Nanobody variants against ribosome-binding factor A from Profftella

Target sequence: MNQKKNTLERLSRIENQIQRDISEIIAFDIQNPIINIITITEVKITLDYSYAKIFFTTFNKDISIKNILDNLSKAKNYIRFKLSKKLHIHTLPILNFFYDNSIENAMMISKLIDGVLNKNTNN

Starting nanobody, numbered sequentially along the chain: EVQLAESGGGLVEPGGSLRLSCAASGRTIIDYSMGWGRQAPGKQRELVATITKAGLTFYVDSVKGRFTISRDNAKNTVYLQMNSLKPEDTAVYYCNAIRRDEFGGVTNSWGQGTQVTVSS

Structure prediction before any mutation:
């Protein structure tokens, strides 16, 4: 049946806060260059707040998505611990990371058309 | 679903500025990641700027420092401020909206586009 509008708004605010918090953790608290290159694009949490899907992309083509996911899996507990210090909710979700290829595909197609390969100098 | 109407395109001299607007209707954009794509003649459409529902922004290298994407959720509107325009920026500019549903499905919506022409 139809969900109430305020439930969607509450979930969205928590998802947005988690997105910002994880982005800060990755940028400032993680000393891992494989992880530091990712961009968090979206967060979706379950209604009971027990699980969070964390979607990410990258503009760096030198590091495989599998390698990034392996490194995120190893850092998962540390990221969740740092998140607990930023969130003021009593239910801390378990984090699952997923690659988001929709935005990167558009940008990657542009670079391939121009003949620019995986030697990115970061600009 | 969401409907997107772009405005603010036009003809401008190199080095000039334009501000594009994207008015959304049918749904609030609060749950959407928003963006601007562009398509030059004979080329595929490329995303040039995005802003997530949390307010994080991304830009392709060719526009970094010159273009700024912003959103006003209260006005249901997204903007692209384009400064230091170059002839290479000539394209039809399209507003983009992406939403994920509760099952992980993705809805991708595009506007009809607004022409930007930078003449040397």
């Amino acid at each position: 049946m139809n969900q109430k509008k305020n439930t969607l708004e509450r979930l969205s605010r928590i998802e947005n806060q988690i997105q910002r918090d994880i982005s800060e953790i990755i940028a400032f608290d993680i000393q891992n260059p494989i992880i530091n290159i990712i961009t968090i694009t979206e967060v979706k949490i379950t209604l009971d707040y027990s699980y969070a899907k964390i979607f990410f992309t990258t503009f760096n083509k030198d590091i495989s998505i599998k390698n990034i996911l392996d490194n995120l899996s190893k850092a998962k507990n540390y990221i969740r611990f740092k998140l607990s210090k930023k969130l003021h909710i009593h239910t801390l979700p378990i984090l699952n990371f997923f690659y988001d290829n929709s935005i990167e595909n558009a940008m990657m197609i542009s670079k391939l058309i121009d003949g620019v390969l995986n030697k990115n100098t970061n600009n | 679903e969401v409907q997107l109407a772009e405005s603010g395109g036009g003809l401008v001299e190199p080095g000039g500025s334009l501000r594009l607007s994207c008015a959304a209707s049918g749904r609030t954009i609060i749950d959407y990641s928003m963006g601007w794509g562009r398509q030059a003649p004979g080329k595929q459409r490329e995303l040039v700027a995005t802003i997530t529902k949390a307010g994080l922004t991304f830009y392709v290298d060719s526009v970094k420092g010159r273009f700024t994407i912003s959103r006003d959720n209260a006005k249901n509107t997204v903007y692209l401020q384009m400064n230091s325009l170059k002839p290479e920026d000539t394209a039809v500019y399209y507003c983009n909206a992406i939403r994920r549903d509760e099952f992980g499905g993705v809805t991708n919506s595009w506007g009809q586009g607004t022409q930007v022409t930078v003449s040397s």

All structures and binding changes described here come from a computer model's assessment of each variant's interface, not from measurement.

1. The edit G104D, in the nanobody's CDR3, is predicted to boost binding. The starting design has no reliable pose, whereas the variant docks with D104 forming a salt bridge to target K53. Glycine has no side chain to offer this lysine, and the new charge pair probably helps settle the loop. The variant becomes the working design.

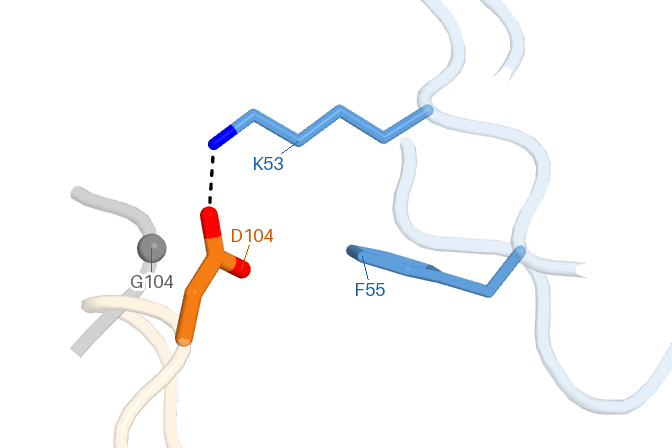
G104D beside target K53 and F55, with the old side chain in gray, the new one in orange and target residues in blue. Here and below, any dashes link polar atoms that lie close in one sampled model; only those that persist from model to model count as bonds in the text.

2. With R100V, also in CDR3, the nanobody is predicted to bind far worse. In the working design, R100 lies against the target's strand residues E42 and F55 and forms salt bridges with target E42 and D100. Valine is short and uncharged, so it cannot pair with either acid, and the model finds no dependable pose for the variant.

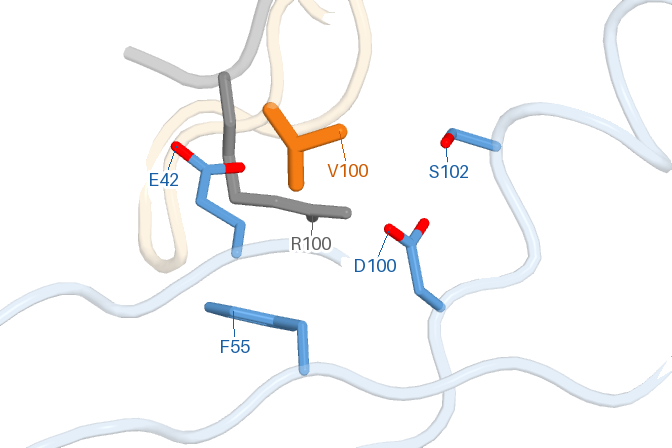
R100V laid onto the earlier design's pose, with target E42, F55, D100 and S102.

3. R100Y is predicted to diminish binding sharply. Tyrosine is large enough that it might cover target F55, but it lacks the positive charge that arginine presents to the two acids. The pose again becomes uncertain, which suggests that bulk alone is not enough here.

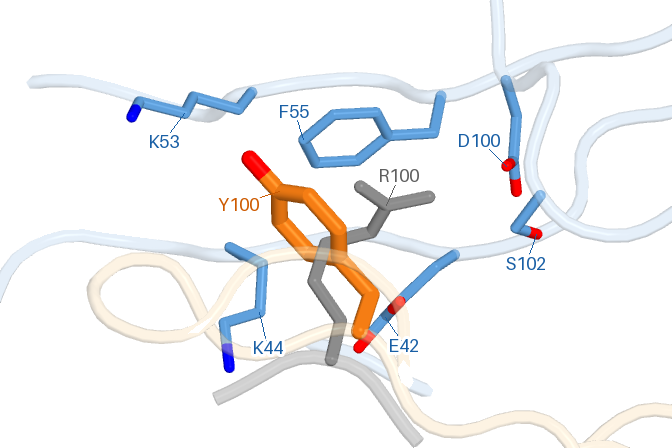
R100Y superimposed on the earlier pose, among target E42, K44, K53, F55, D100 and S102.

4. Combining D31G in CDR1 with I98F and F103G in CDR3 gives a variant predicted to bind worse. Of the original residues, only I98 makes steady contact, resting against the target's helical S102 and I103. A rigid ring might fit poorly there, or two new glycines might loosen the loops. The variant has no reliable pose, and the three effects cannot be separated.

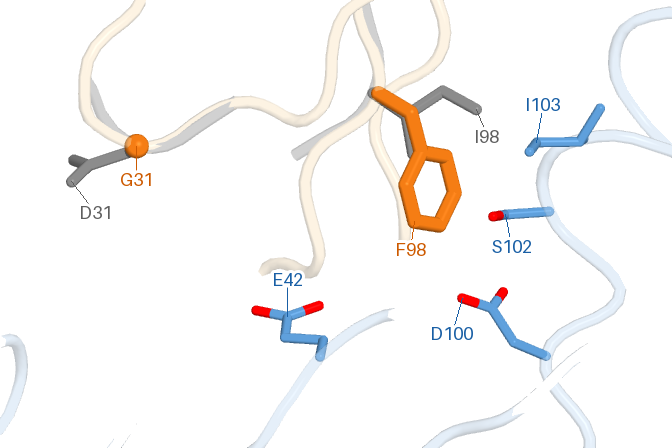
I98F and D31G laid onto the earlier pose, with target E42, D100, S102 and I103.

5. F58Y in CDR2, together with R100Q and D104N, is predicted to diminish binding greatly. Before the edits, F58 sits against target T39 and F59, while R100 and D104 both form salt bridges. The two amides can make hydrogen bonds but carry no charge, and the model cannot place the variant with confidence. Losing the charge pairs is a plausible cause, although no single edit is isolated.

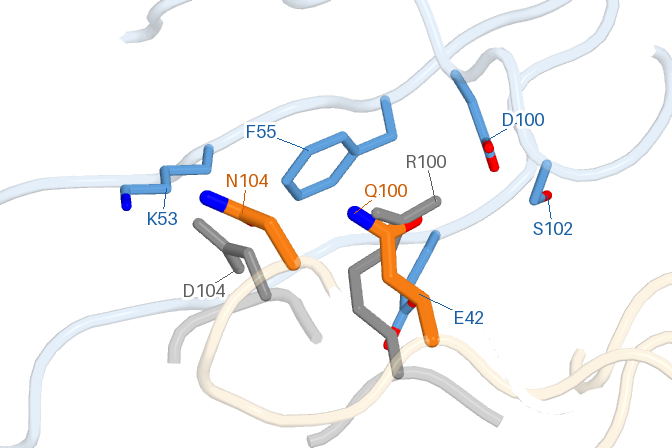
R100Q and D104N near target E42, K53, F55, D100 and S102.

6. The CDR2 edit T52Y leaves predicted binding about the same. T52 hydrogen-bonds to target Q19 and touches Q19 and T41, whereas tyrosine keeps T41 and reaches target I103 instead of Q19. Nanobody K53 gains a salt bridge with target E15 but also approaches the like-charged target K44. Meanwhile, nanobody L56 and F58 lose contact with target R20 and T39, respectively, and nanobody D101 loses its backbone hydrogen bond to K44. Gains and losses appear to cancel, and the working design keeps T52.

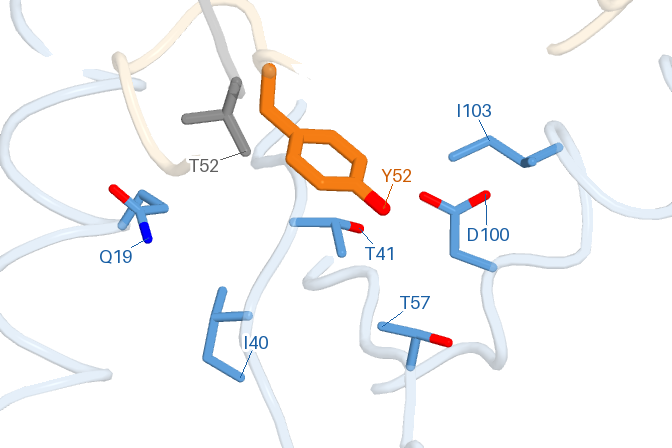
T52Y with target Q19, I40, T41, T57, D100 and I103.

7. Reversing a charge with R100E is predicted to make the nanobody bind much worse. Glutamate would face target E42 and D100, the acids that pair with arginine, so repulsion probably replaces attraction. No trustworthy pose emerges.

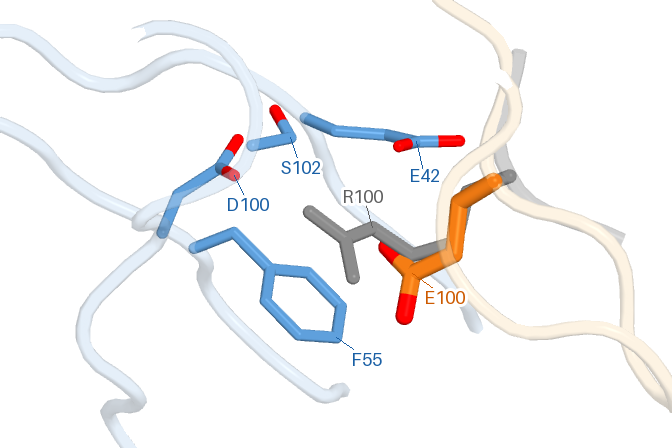
R100E laid onto the earlier pose, with target E42, F55, D100 and S102.

8. Three CDR3 edits, R100N, D101E and V106Y, are together predicted to diminish binding severely. In the working design, D101 makes a backbone hydrogen bond to target K44, and V106 rests on target S102. The variant enlarges both side chains, removes the arginine and has no settled pose. Given the single edits at position 100, losing arginine could be sufficient, but the other two may contribute.

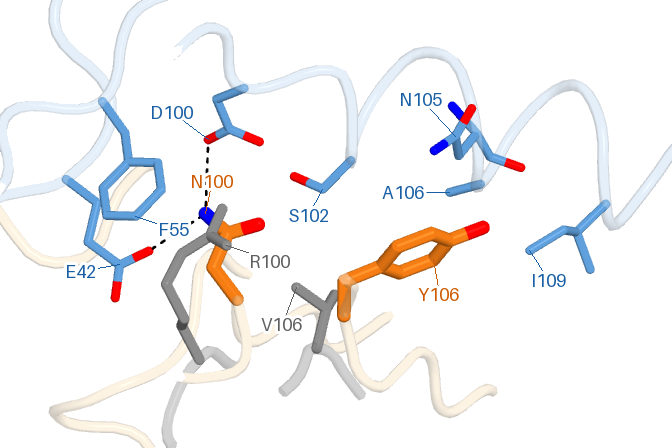
R100N and V106Y with target E42, F55, D100, S102, N105, A106 and I109.

9. The R100G variant is predicted to bind far worse. Glycine offers neither the salt bridges nor the contact with target F55, and the docking becomes uncertain. Branched, aromatic, acidic and absent side chains all fare badly here, so the site seems to need arginine's combination of reach and positive charge.

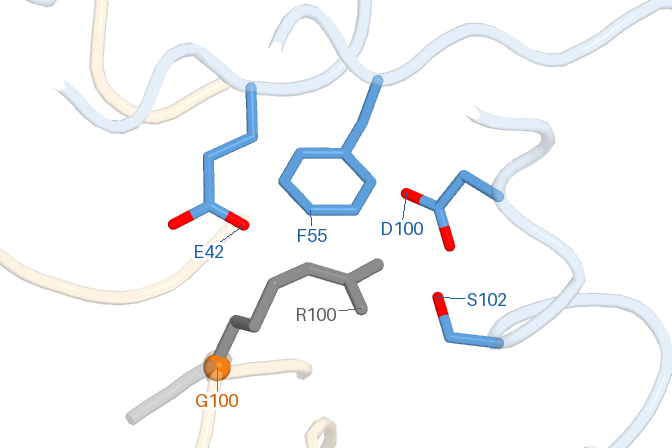
R100G overlaid on the earlier pose, beside target E42, F55, D100 and S102.

10. F58T is predicted to boost binding greatly. Phenylalanine touches target T39 and F59, while the smaller threonine retains only F59. Elsewhere, nanobody W110 gains a hydrogen bond to the backbone of target A106, and nanobody R45 loses contact with target M107. A smaller residue may let the nanobody seat more comfortably in this pose, though the contacts do not fully explain so large a gain. The working design now carries G104D and F58T.

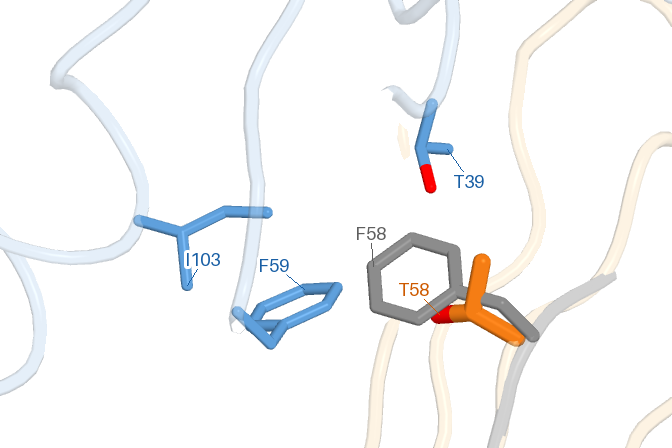
F58T beside target T39, F59 and I103.

11. For I98Y, the prediction is that the nanobody binds far worse. Tyrosine preserves isoleucine's contacts with target S102 and I103 and even adds a hydrogen bond to target D100. The contacts therefore do not account for the loss, though the ring may be awkward to accommodate in the current pose.

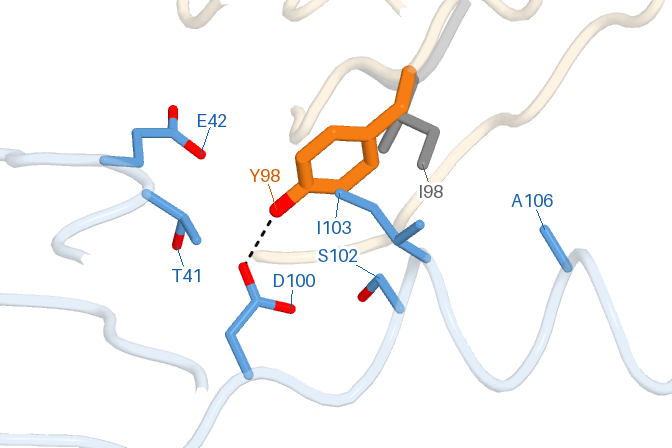
I98Y with target T41, E42, D100, S102, I103 and A106.

12. I98L brings no appreciable change in predicted binding. Leucine rests against target S102 and I103 just as isoleucine does. The two share a size and a nonpolar character, which seem to matter more here than where the side chain branches. The working design retains I98.

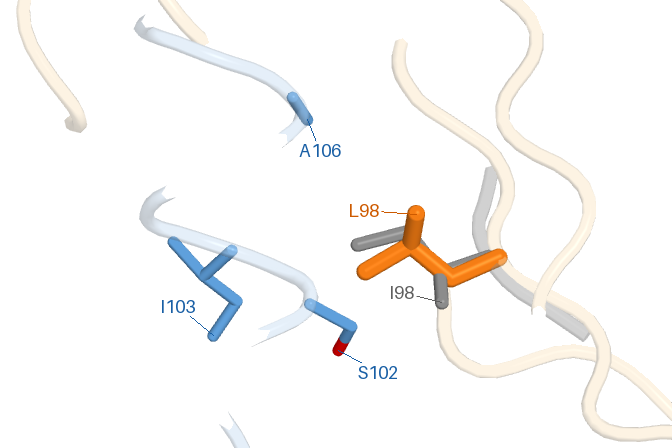
I98L against target S102, I103 and A106.

13. The edit I98Q is predicted to diminish binding steeply. Glutamine touches and hydrogen-bonds to target S102 but gives up target I103. Nanobody N108 gains a hydrogen bond to the backbone of S102, while framework residue L47 loses contact with target F59. The new polar contacts apparently do not repay the lost nonpolar ones, and in this pose position 98 seems best served by an aliphatic residue.

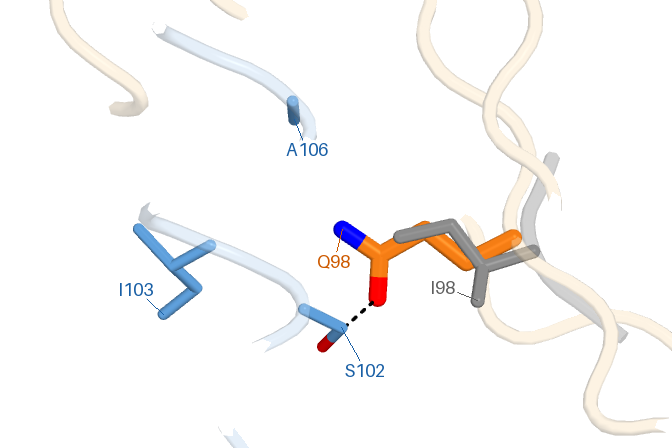
I98Q against target S102, I103 and A106.

14. A variant carrying A54N in CDR2, with V106D and N108L in CDR3, is predicted to bind much worse. A54 sits against the target's helical N16 and Q19 and makes a backbone hydrogen bond to target R20. Nanobody V106 and N108 touch target S102 and A106, respectively. Crowding at position 54 or a poorly placed charge at 106 could be responsible, but the edits come together and leave no reliable pose to inspect.

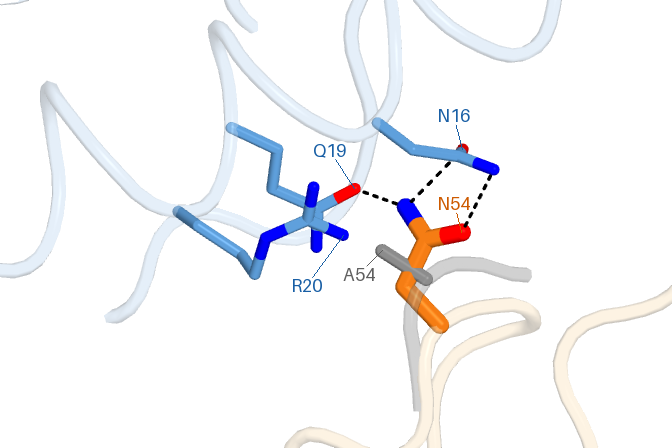
A54N beside target N16, Q19 and R20.

15. T28P in CDR1, combined with T58F and I98Y, is predicted to diminish binding drastically. T28 has no steady contact, T58 touches target F59, and I98 touches target S102 and I103. The variant cannot be docked with confidence. This fits the earlier trials, since T58F undoes a favorable edit and I98Y is unfavorable alone, while the proline's contribution is unknown.

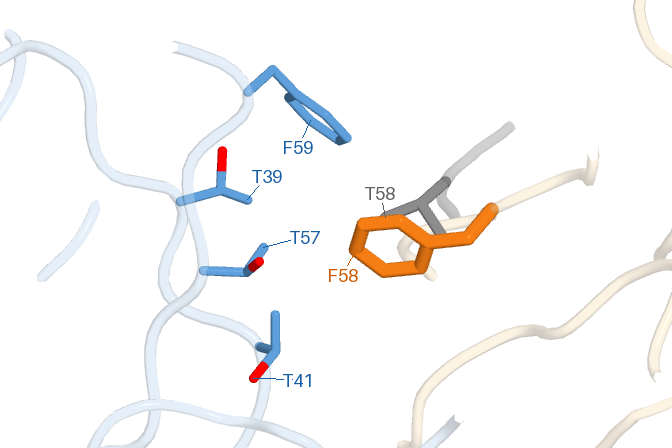
T58F with target T39, T41, T57 and F59.

16. S33R in CDR1, combined with T58F and I98Y, is predicted to boost binding. S33 only grazes target T41, whereas R33 hydrogen-bonds to target S102 and lies against S102 and I103. The pose shifts: F58 now meets target I103 and M107 as well as F59, and Y98 keeps only S102. Nanobody I30 gains contacts with target L8, E9 and S12, while framework residues Q39, Q44 and R45 lose theirs with target D114, K111 and S110, respectively. The contrast with trial 15 suggests that R33 supports an arrangement that accommodates both rings. However, S33R is never tried alone and that trial also includes T28P, so the gain belongs to the combination, which becomes the working design.

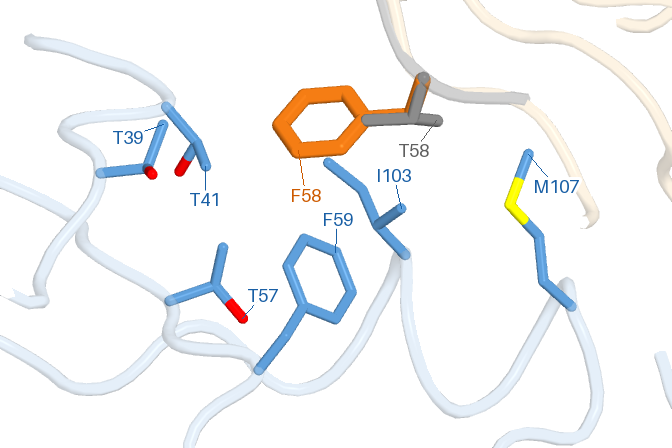
T58F with the old binder laid onto the new pose, near target T39, T41, T57, F59, I103 and M107.

The best design overall is that of trial 16. It differs from the start by S33R, I98Y and G104D, position 58 having returned to phenylalanine. It has a confidently modelled interface and is predicted to bind far better than the starting nanobody.

Final sequence: EVQLAESGGGLVEPGGSLRLSCAASGRTIIDYRMGWGRQAPGKQRELVATITKAGLTFYVDSVKGRFTISRDNAKNTVYLQMNSLKPEDTAVYYCNAYRRDEFDGVTNSWGQGTQVTVSS

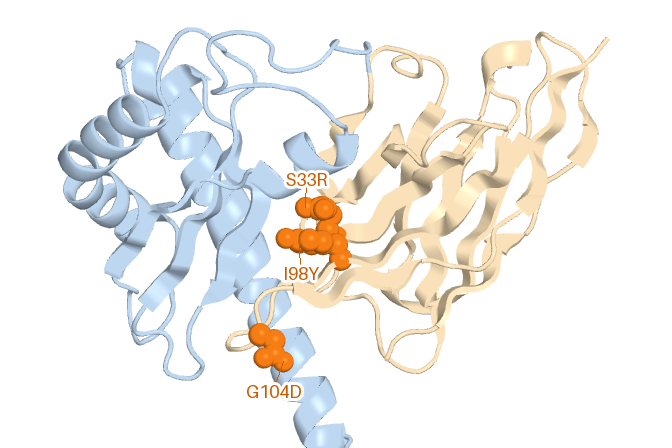
The final complex, with the target in pale blue, the nanobody in pale orange and the side chains that differ from the start as orange spheres.

Against this target, the predictions most clearly favor arginine at nanobody position 100, where it pairs with target E42 and D100 and lies against target K44 and F55. In the final model, nanobody K53 supplies a second positive charge, bridging target E15 and E42. Aspartate at nanobody position 104 is favored early on, although its salt bridge is not among the final contacts.

Around these charges, the modelled interface relies largely on close packing. Nanobody L47, T50, F58 and V60 gather around target M107, with F58 also reaching target F59 and I103. Nanobody R33 and Y98 cover target S102. Along the target's N-terminal helix, nanobody I30 meets L8, E9 and S12, and the small A54 fits against N16 and Q19. Several of these positions are never varied, so their roles rest on the model alone.

The predictions argue against neutral or acidic replacements for R100, and against glutamine or tyrosine introduced alone at position 98, even though each adds a hydrogen bond. The preferred side chains at 58 and 98 appear to depend on the pose: threonine with isoleucine or leucine in the earlier arrangement, and phenylalanine with tyrosine when R33 accompanies them.